# Minibinder mutants against a Uma2 family endonuclease

The target is a Uma2 family endonuclease from a Gammaproteobacteria bacterium.

Target sequence: MSAQTETWPKPHRLTVDDYYRMAEAGVLSPDDRTELIEGEIIDMPPIGSVHAEVVRLLTRHLSRAVGESGVVSAQLPVRLSLRSEPQPDIALLKPKPTGYRYAHPSANDVLLLIEVSDTTLRYDLGRKARLYANHAVEEYWVVDLAANRVWRHRKPSRTRYIERTEISRGELELPGQLGAVVVRELF

Starting binder: VSELAELFRRYMAVQRELRRIFAAARPDDDDDDDDDDDYYYYFYNGKPREPYELYQRLLSELLYELRQQ

The predicted pose of the binder on its target:
């Protein structure tokens, strides 16, 4: 049996279970900022002061806007699949009676994901956007710190968002008529 | 635990190198309309193949060691 030129070995992929076993084994440093994306452990860059302040501003503003009609989650896991568990800078989640005590939120629990991009813009507009669209995350924002703008993504498809809009002024409406964010206040 | 940690460090080092190769192979324009811009698909098409094969072997060894516990 000869080798076939079209065959490529299937990539081995870590599961979420593997990822947490690595953490339990002490392989992942407590100081590491990582996430599991499509079976790969991805380093997140160190968070700079501007990035961190925008996360704080978003957390405060969104929490005030949604009150008890939503849950604002900052840099905590969202379990999209058995092989993907990102830690987005902000997740706006549906409220649940028990919260998320017994399981991390899934894609169906997400009203909005936000990534704040300092050095990661290509990744957040590329691979991350495809990941979120493939899991039907209804709305996704990328806050571009270098250009003081927000990319709003809507209408997820299997491989991408059909709508992508650049917004640098005015307001961004939250899903579910839960309020709005004044774009200029982020910059 | 020591061997697992070493495999993980090597896995991450090779992954960072693959990301560097992928970034250098792309134009430095801010044209992000291409949804096929995943570094996995770039290396899956065989360019360059050797670092990607090392990456996959390290992952295989990492999984083997992890599941022996």
């Amino acid at each position: 049996m000869s080798a076939q030129t079209e065959t490529w070995p299937k990539p081995h992929r870590l599961t979420v279970d593997d990822y947490y076993r690595m953490a339990e084994a002490g392989v992942l440093s407590p100081d590491d900022r990582t996430e599991l994306i499509e079976g790969e452990i991805i380093d997140m860059p160190p968070i700079g002061s501007v990035h961190a302040e925008v996360v704080r501003l978003l957390t405060r503003h969104l929490s005030r806007a949604v009150g008890e009609s939503g849950v604002v989650s900052a840099q905590l896991p969202v379990r999209l699949s058995l092989r993907s568990e990102p830690q987005p800078d902000i997740a706006l989640l549906k409220p649940k009676p028990t919260g998320y005590r017994y399981a991390h939120p899934s894609a169906n629990d997400v009203l909005l994901l936000i990534e704040v991009s300092d050095t990661t813009l290509r990744y957040d507009l590329g691979r991350k956007a495809r990941l979120y669209a493939n899991h039907a995350v209804e709305e996704y924002w990328v806050v571009d710190l270098a250009a003081n703008r927000v990319w709003r993504h809507r209408k997820p498809s299997r491989t991408r968002y059909i709508e992508r809009t650049e917004i640098s002024r005015g307001e961004l409406e939250l899903p579910g008529q839960l309020g709005a964010v004044v774009v200029r206040e982020l910059f | 635990v020591s061997e697992l940690a070493e495999l993980f460090r090597r896995y991450m080092a090779v992954q960072r190198e693959l990301r560097r190769i992928f970034a250098a192979a792309r134009p430095d324009d801010d044209d992000d309309d291409d949804d096929d811009d995943d570094y996995y698909y770039y290396f899956y098409n065989g360019k360059p193949r050797e670092p990607y094969e090392l990456y996959q072997r390290l992952l295989s060894e990492l999984l083997y060691e992890l599941r022996q516990q």

All structures and binding outcomes here are computed predictions, with no measurements behind them.

1. Asp28→Glu + Tyr52→Lys. The binder's loop residue Asp28 grazes target Arg122, and Tyr52, in its third helix, rests on target Trp8. These changes are predicted to decrease affinity sharply, so the starting binder remains the working design. The mutant has no reliably modelled pose. Replacing an aromatic ring with a flexible, charged chain may be costly, but the changes cannot be separated.

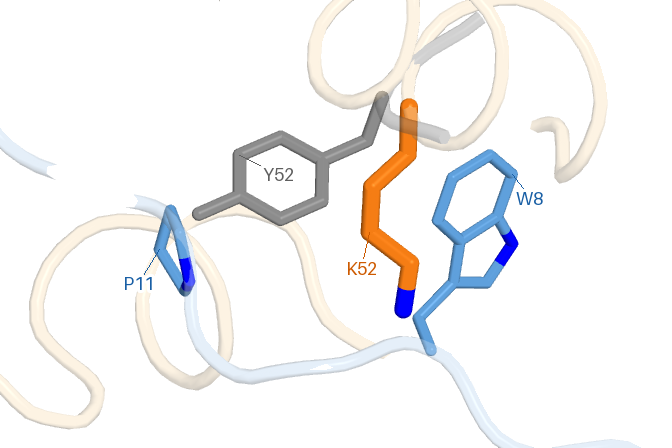
Tyr52→Lys near target Trp8 and Pro11, with the old side chain in gray, the new one in orange and target residues in blue. Only one of the repeated predictions is pictured each time, with dashes for its possible hydrogen bonds; a bond that most other predictions lack is treated as absent in the text.

2. Asp30→Gly + Asp32→Leu + Gln56→Arg. In the loop, Asp30 has no stable partner and Asp32 brushes target Arg164. Third-helix Gln56 lies against target Pro11 and hydrogen-bonds to the backbone of target His12. With these changes, the binder is expected to track the working design closely, and none is kept. Gly30 and Leu32 find no partner. Arg56 trades the hydrogen bond for packing on target Pro9, perhaps an even exchange.

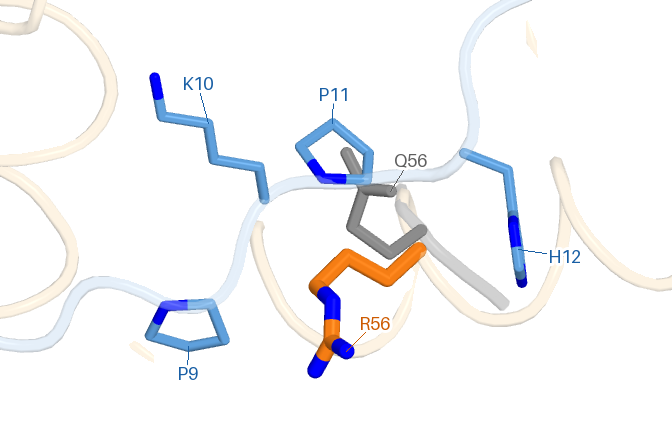
Gln56→Arg beside target Pro9, Lys10, Pro11 and His12.

3. Pro27→Ala + Tyr55→Phe. The loop backbone at Pro27 hydrogen-bonds to target Arg122, while third-helix Tyr55 packs against and hydrogen-bonds to target Glu40. Should the binder carry both changes, its predicted affinity holds steady, and the working design stands. Ala27 loses its contact, and Phe55, lacking a hydroxyl, only skims Glu40. Neither hydrogen bond seems essential here.

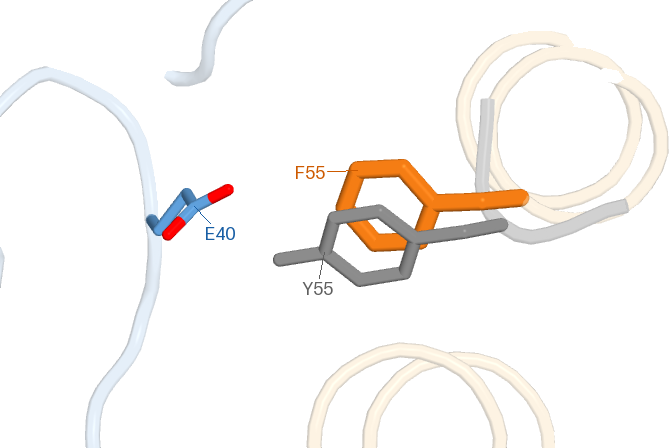
Tyr55→Phe beside target Glu40.

4. Leu7→Thr + Asn45→Phe. Neither Leu7, in the first helix, nor Asn45, in the second, has a lasting contact with the target. The changes leave computed affinity about the same and are dropped. Phe45 and binder Tyr40 both settle against target Trp8. Binder Tyr44 already covers that ring in the working design, so further aromatic packing may add little.

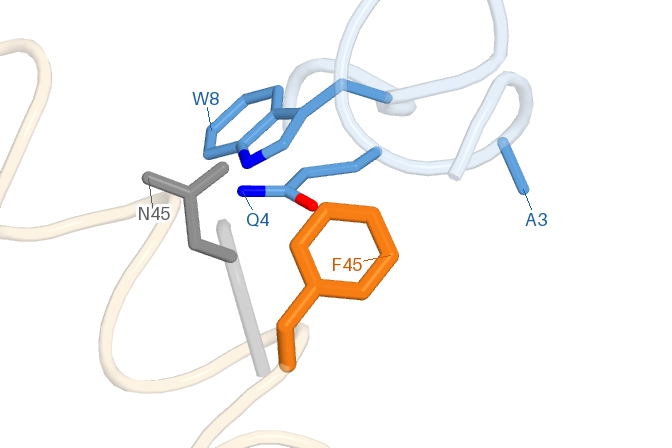
Asn45→Phe near target Ala3, Gln4 and Trp8.

5. Asp38→Asn + Tyr52→Phe. Second-helix Asp38 forms salt bridges with target Arg127 and Arg130 but sits near the like-charged target Glu38. Tyr52 rests on target Trp8. This mutant is predicted to keep pace with the working design, which stays. Both new residues lose contact, and binder Arg67 lets go of target Asp18. Relief of repulsion and a new salt bridge from binder Asp34 to Arg130 may compensate.

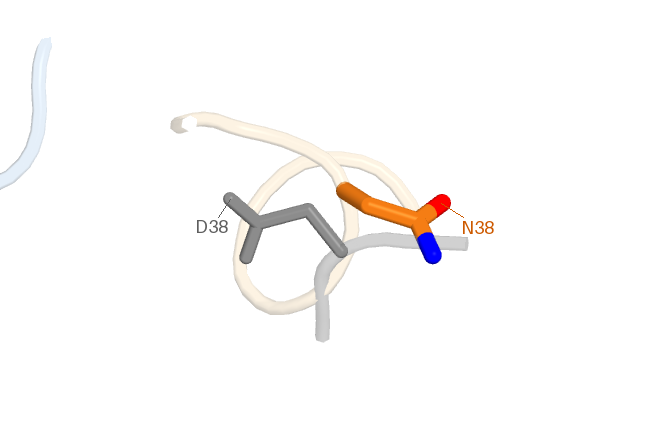
Asp38→Asn, with the old binder laid onto the new pose and no target residue close enough to draw.

6. Gln15→Gly + Arg26→Met. Both sit in the first helix, where Gln15 hydrogen-bonds to the backbone of target Ile41 and Arg26 lies near target Arg122, another positive charge. With this pair, predicted affinity rises, and the mutant becomes the working design. The pose shifts, and the Met26 backbone hydrogen-bonds to Arg122. Gly15 makes no contact, but binder Tyr11 now packs on Ile41 and binder Arg19 pairs with target Glu40. Removing the repulsion and letting the helix reseat could each contribute.

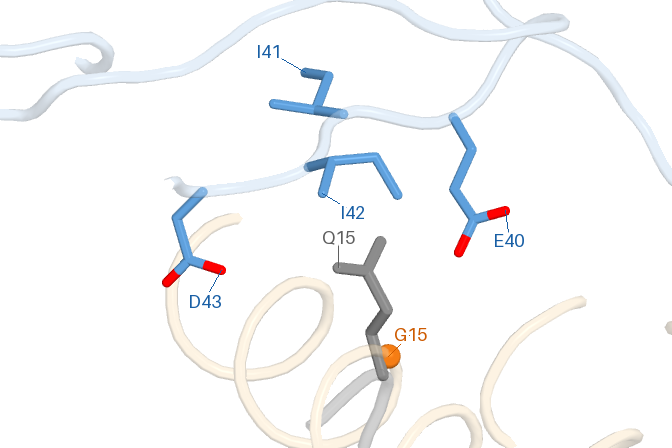
Gln15→Gly facing target Glu40, Ile41, Ile42 and Asp43.

7. Arg19→Val + Leu59→Met. First-helix Arg19 makes a salt bridge with target Glu40 and lies against target Ile42. Third-helix Leu59 packs on target His12 and Leu14. The changes greatly decrease modelled affinity and are discarded. In a shifted pose, Val19 reaches nothing, Met59 keeps only His12, and binder Tyr55 loses its hydrogen bond to Glu40. Losing the charge pair, the leucine's hydrophobic fit, or both probably accounts for the drop.

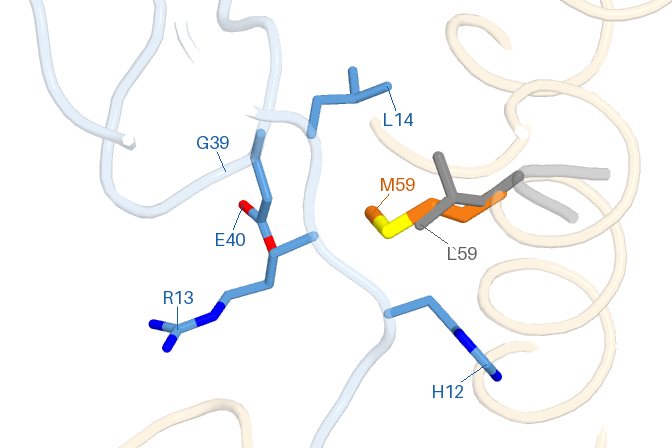
Leu59→Met among target His12, Arg13, Leu14, Gly39 and Glu40.

8. Asp28→Pro + Asp36→Leu. Asp28 just reaches target Arg122, and second-helix Asp36 forms a salt bridge with target Arg13. With these changes included, the binder is expected to match the working design, which is retained. The pose moves, leaving Pro28 grazing Arg122 and Leu36 brushing target Arg130. The salt bridge appears dispensable, perhaps because exposed charges are nearly as well satisfied by water.

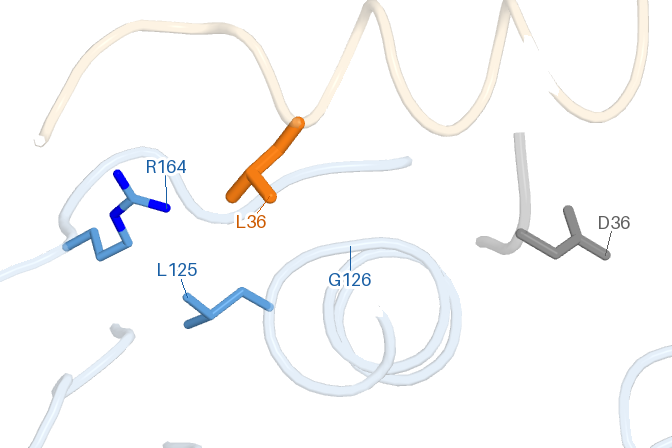
Asp36→Leu near target Leu125, Gly126 and Arg164, with the old binder laid onto the new pose.

9. Tyr44→Trp + Leu62→Tyr. Second-helix Tyr44 packs on target Trp8 and Pro9, and third-helix Leu62 on target Met22. Should the binder carry both changes, its predicted affinity falls steeply, so neither is kept. No dependable pose emerges. Each change adds bulk at an existing contact, which makes crowding plausible, though which site suffers is unknown.

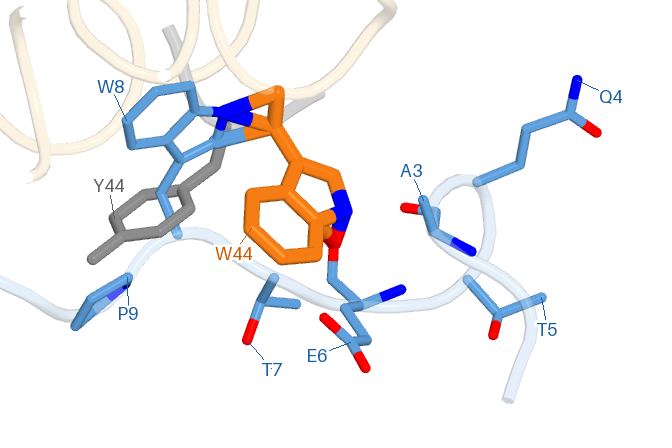
Tyr44→Trp beside the target stretch from Ala3 to Pro9, including Trp8.

10. Asp34→Glu + Tyr52→Phe. Loop residue Asp34 has no steady partner, and Tyr52 now only grazes target Pro11. The changes do not appreciably alter predicted affinity and are set aside. Glu34 forms a salt bridge with target Arg160, and binder Arg67 regains target Asp18, while Phe52 makes no contact and binder Tyr40 leaves Pro11. Gains and losses may cancel.

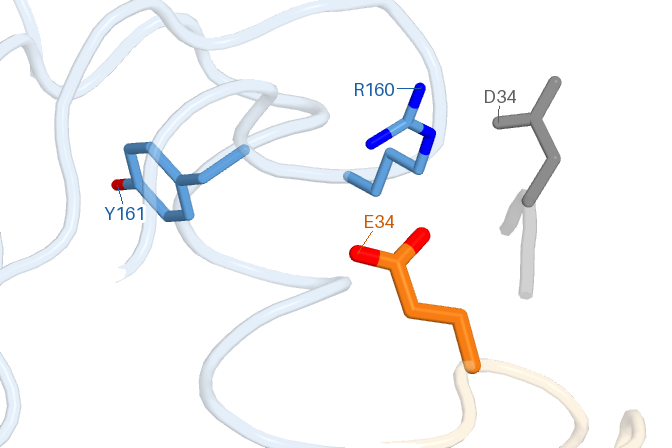
Asp34→Glu near target Arg160 and Tyr161, with the old binder laid onto the new pose.

11. Asp34→Phe + Asp36→Leu + Gln56→Arg. Asp34 is unpartnered, Asp36 pairs with target Arg13, and Gln56 touches target Pro11 and the backbone of target His12. This mutant is predicted to outbind the working design and replaces it. The Phe34 backbone hydrogen-bonds to target Arg130, Leu36 packs on target Arg13 and Glu38, and Arg56 stretches along target Pro9, Lys10 and Pro11. Binder Tyr52 and Tyr55 also engage those prolines, and binder Asp37 takes over the bridge to Arg13. Leu36 and Arg56 each appeared earlier without a net gain, so the benefit may lie in Phe34 or in the combination.

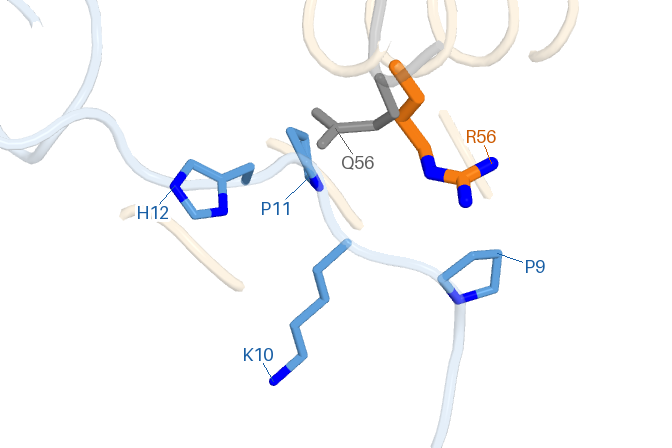
Gln56→Arg alongside target Pro9, Lys10, Pro11 and His12.

12. Pro27→Ala + Asp32→Leu. These loop residues make only glancing contacts, Pro27 with target Arg122 and Asp32 with target Arg130. With the pair in place, computed affinity rises, and the mutant becomes the working design. Ala27 still grazes Arg122, which now hydrogen-bonds to the backbone of binder Asp29. Leu32 packs on target Leu125 and Gly126, a nonpolar patch that suits leucine better than aspartate. Both changes appeared earlier in neutral mutants, suggesting that they depend on each other or on the changes adopted since.

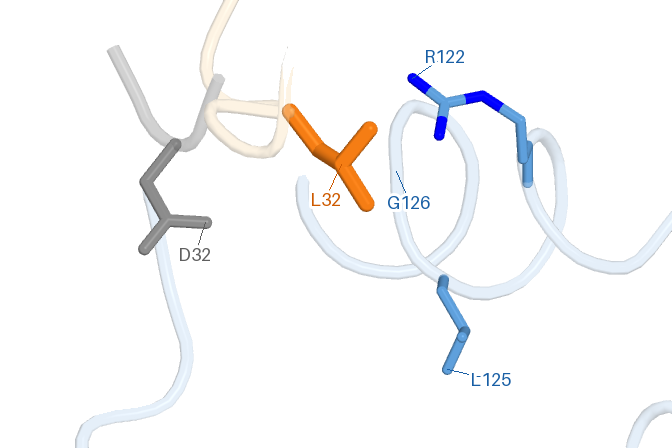
Asp32→Leu near target Arg122, Leu125 and Gly126, with the old binder laid onto the new pose.

13. Leu32→Asp + Arg56→Ala. Leu32 covers target Leu125 and Gly126, and Arg56 runs along target Pro9, Lys10 and Pro11. These changes decrease predicted affinity drastically and are not kept. The pose shifts, Asp32 loses contact, Ala56 merely brushes Pro11, and binder Tyr40 leaves target Trp8 and Pro11. Losing packing at separate sites probably outweighs the new contacts made by binder Asp33 and Phe34.

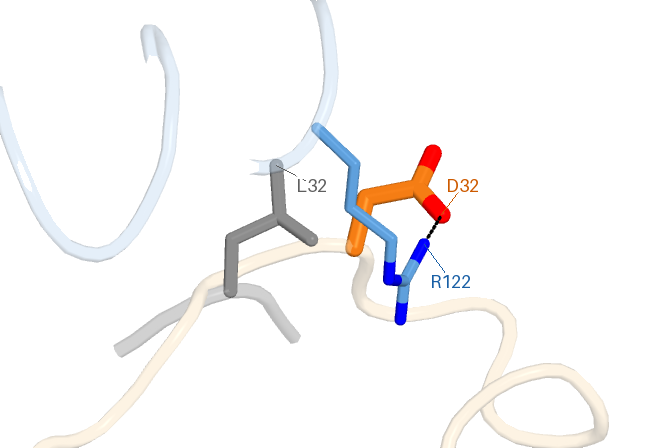
Leu32→Asp near target Arg122, with the old binder laid onto the new pose.

14. Phe8→Ile + Arg56→Gly. First-helix Phe8 sits among target Met22, Val27, Leu28 and Ile41, while Arg56 lines target Pro9 through Pro11. With both changes, the binder is expected to underperform the working design, which stays. The smaller Ile8 no longer reaches Ile41, and Gly56 hardly meets Pro11. Reduced packing at either site could explain this, and glycine may also loosen the third helix.

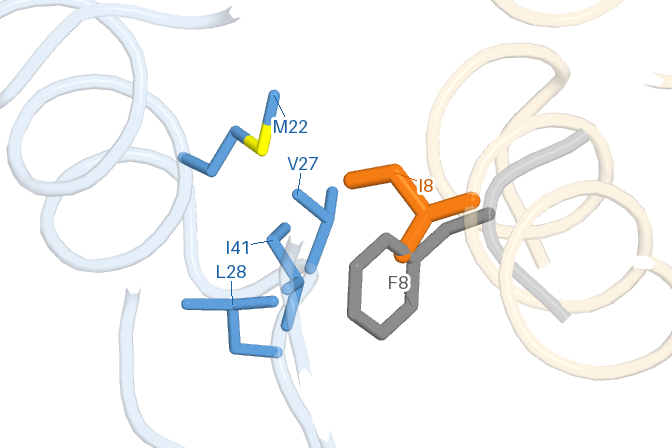
Phe8→Ile among target Met22, Val27, Leu28 and Ile41.

15. Tyr52→Phe + Tyr55→Phe + Arg57→Glu. In the third helix, both tyrosines pack on target Pro11, Tyr52 also hydrogen-bonds to the backbone of target Pro9, and Arg57 has no regular target contact. Should the binder carry these changes, its modelled affinity plunges, so they are discarded. None of the new residues holds a contact. Each Tyr→Phe change was tolerated earlier, so the hydroxyls may matter more in the current pose, or when lost together. The charge reversal could also contribute.

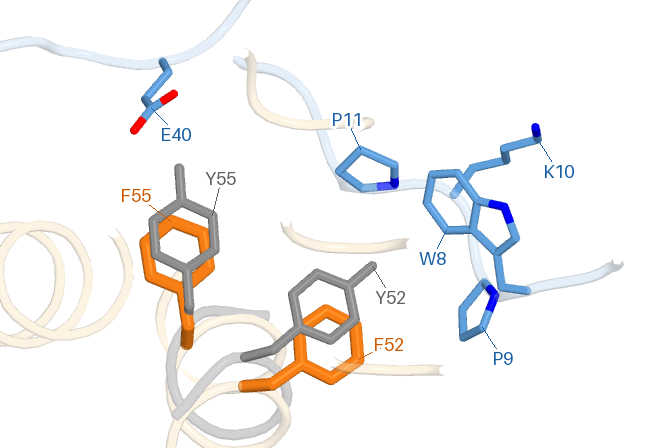
Tyr52→Phe + Tyr55→Phe near target Trp8, Pro9, Lys10, Pro11 and Glu40.

16. Met26→Leu + Asp29→Ala + Asp35→Thr. Met26 and loop residue Asp29 hydrogen-bond to target Arg122 through their backbones, and Asp35, also in the loop, rests on target Arg130. The changes leave predicted affinity roughly level, and the working design stands. Thr35 makes only light contact, but both hydrogen bonds survive, probably because they do not rely on the side chains.

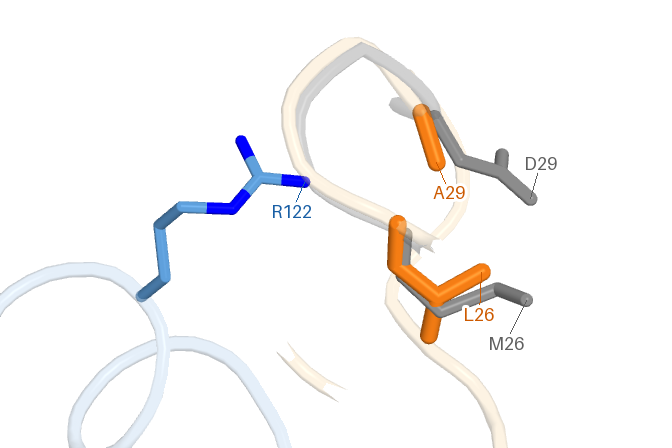
Met26→Leu + Asp29→Ala beside target Arg122.

17. Tyr44→Thr + Arg56→Met. Tyr44 packs on target Trp8 and Pro9, and Arg56 spans target Pro9 through Pro11. This mutant is predicted to fall far short of the working design and is dropped. Thr44 keeps only Trp8, Met56 keeps only Pro11, and binder Tyr52 slips off Pro11. Thinner coverage of this target loop is the likely cause, although binder Tyr11 and Leu36 also lose contacts.

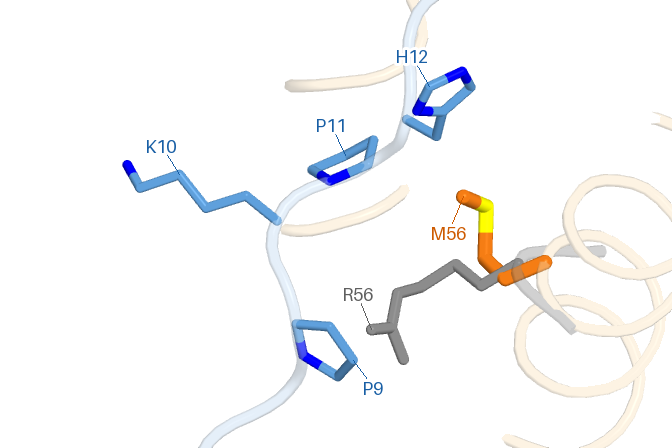
Arg56→Met beside target Pro9, Lys10, Pro11 and His12.

The best design overall is mutant 12, which carries Gln15→Gly + Arg26→Met + Pro27→Ala + Asp32→Leu + Asp34→Phe + Asp36→Leu + Gln56→Arg. It has a confidently modelled interface and is predicted to bind far better than the starting binder.

Final binder: VSELAELFRRYMAVGRELRRIFAAAMADDDDLDFDLDDYYYYFYNGKPREPYELYRRLLSELLYELRQQ

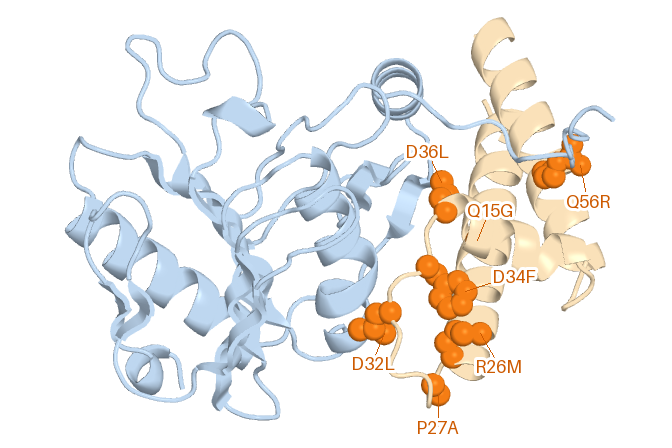
The whole final complex, with the target in pale blue, the binder in pale orange and side chains that differ from the start as orange spheres.

The predictions favor broad coverage of the target loop from Trp8 to Pro11, with tyrosines at binder positions 40, 44, 52 and 55 and a long arginine at 56. They also favor fitted hydrophobic side chains: Phe8 among target Met22, Val27, Leu28 and Ile41, and Leu59, Leu62, Leu63 and Leu66 across target His12, Leu14 and Met22. The target's acidic Glu40 and Asp43 suit binder Arg16 and Arg19. Target Arg122 takes backbone hydrogen bonds from binder positions 26 and 29, where uncharged side chains serve, and the patch at target Leu125 and Gly126 suits leucine at 32.

Because changes always come in groups, these assignments are inferences. The predictions argue against a positive charge at binder position 26, shortening Arg19 or Arg56, resizing Tyr44, enlarging Leu62, placing lysine at 52, and removing the hydroxyls of Tyr52 and Tyr55 together.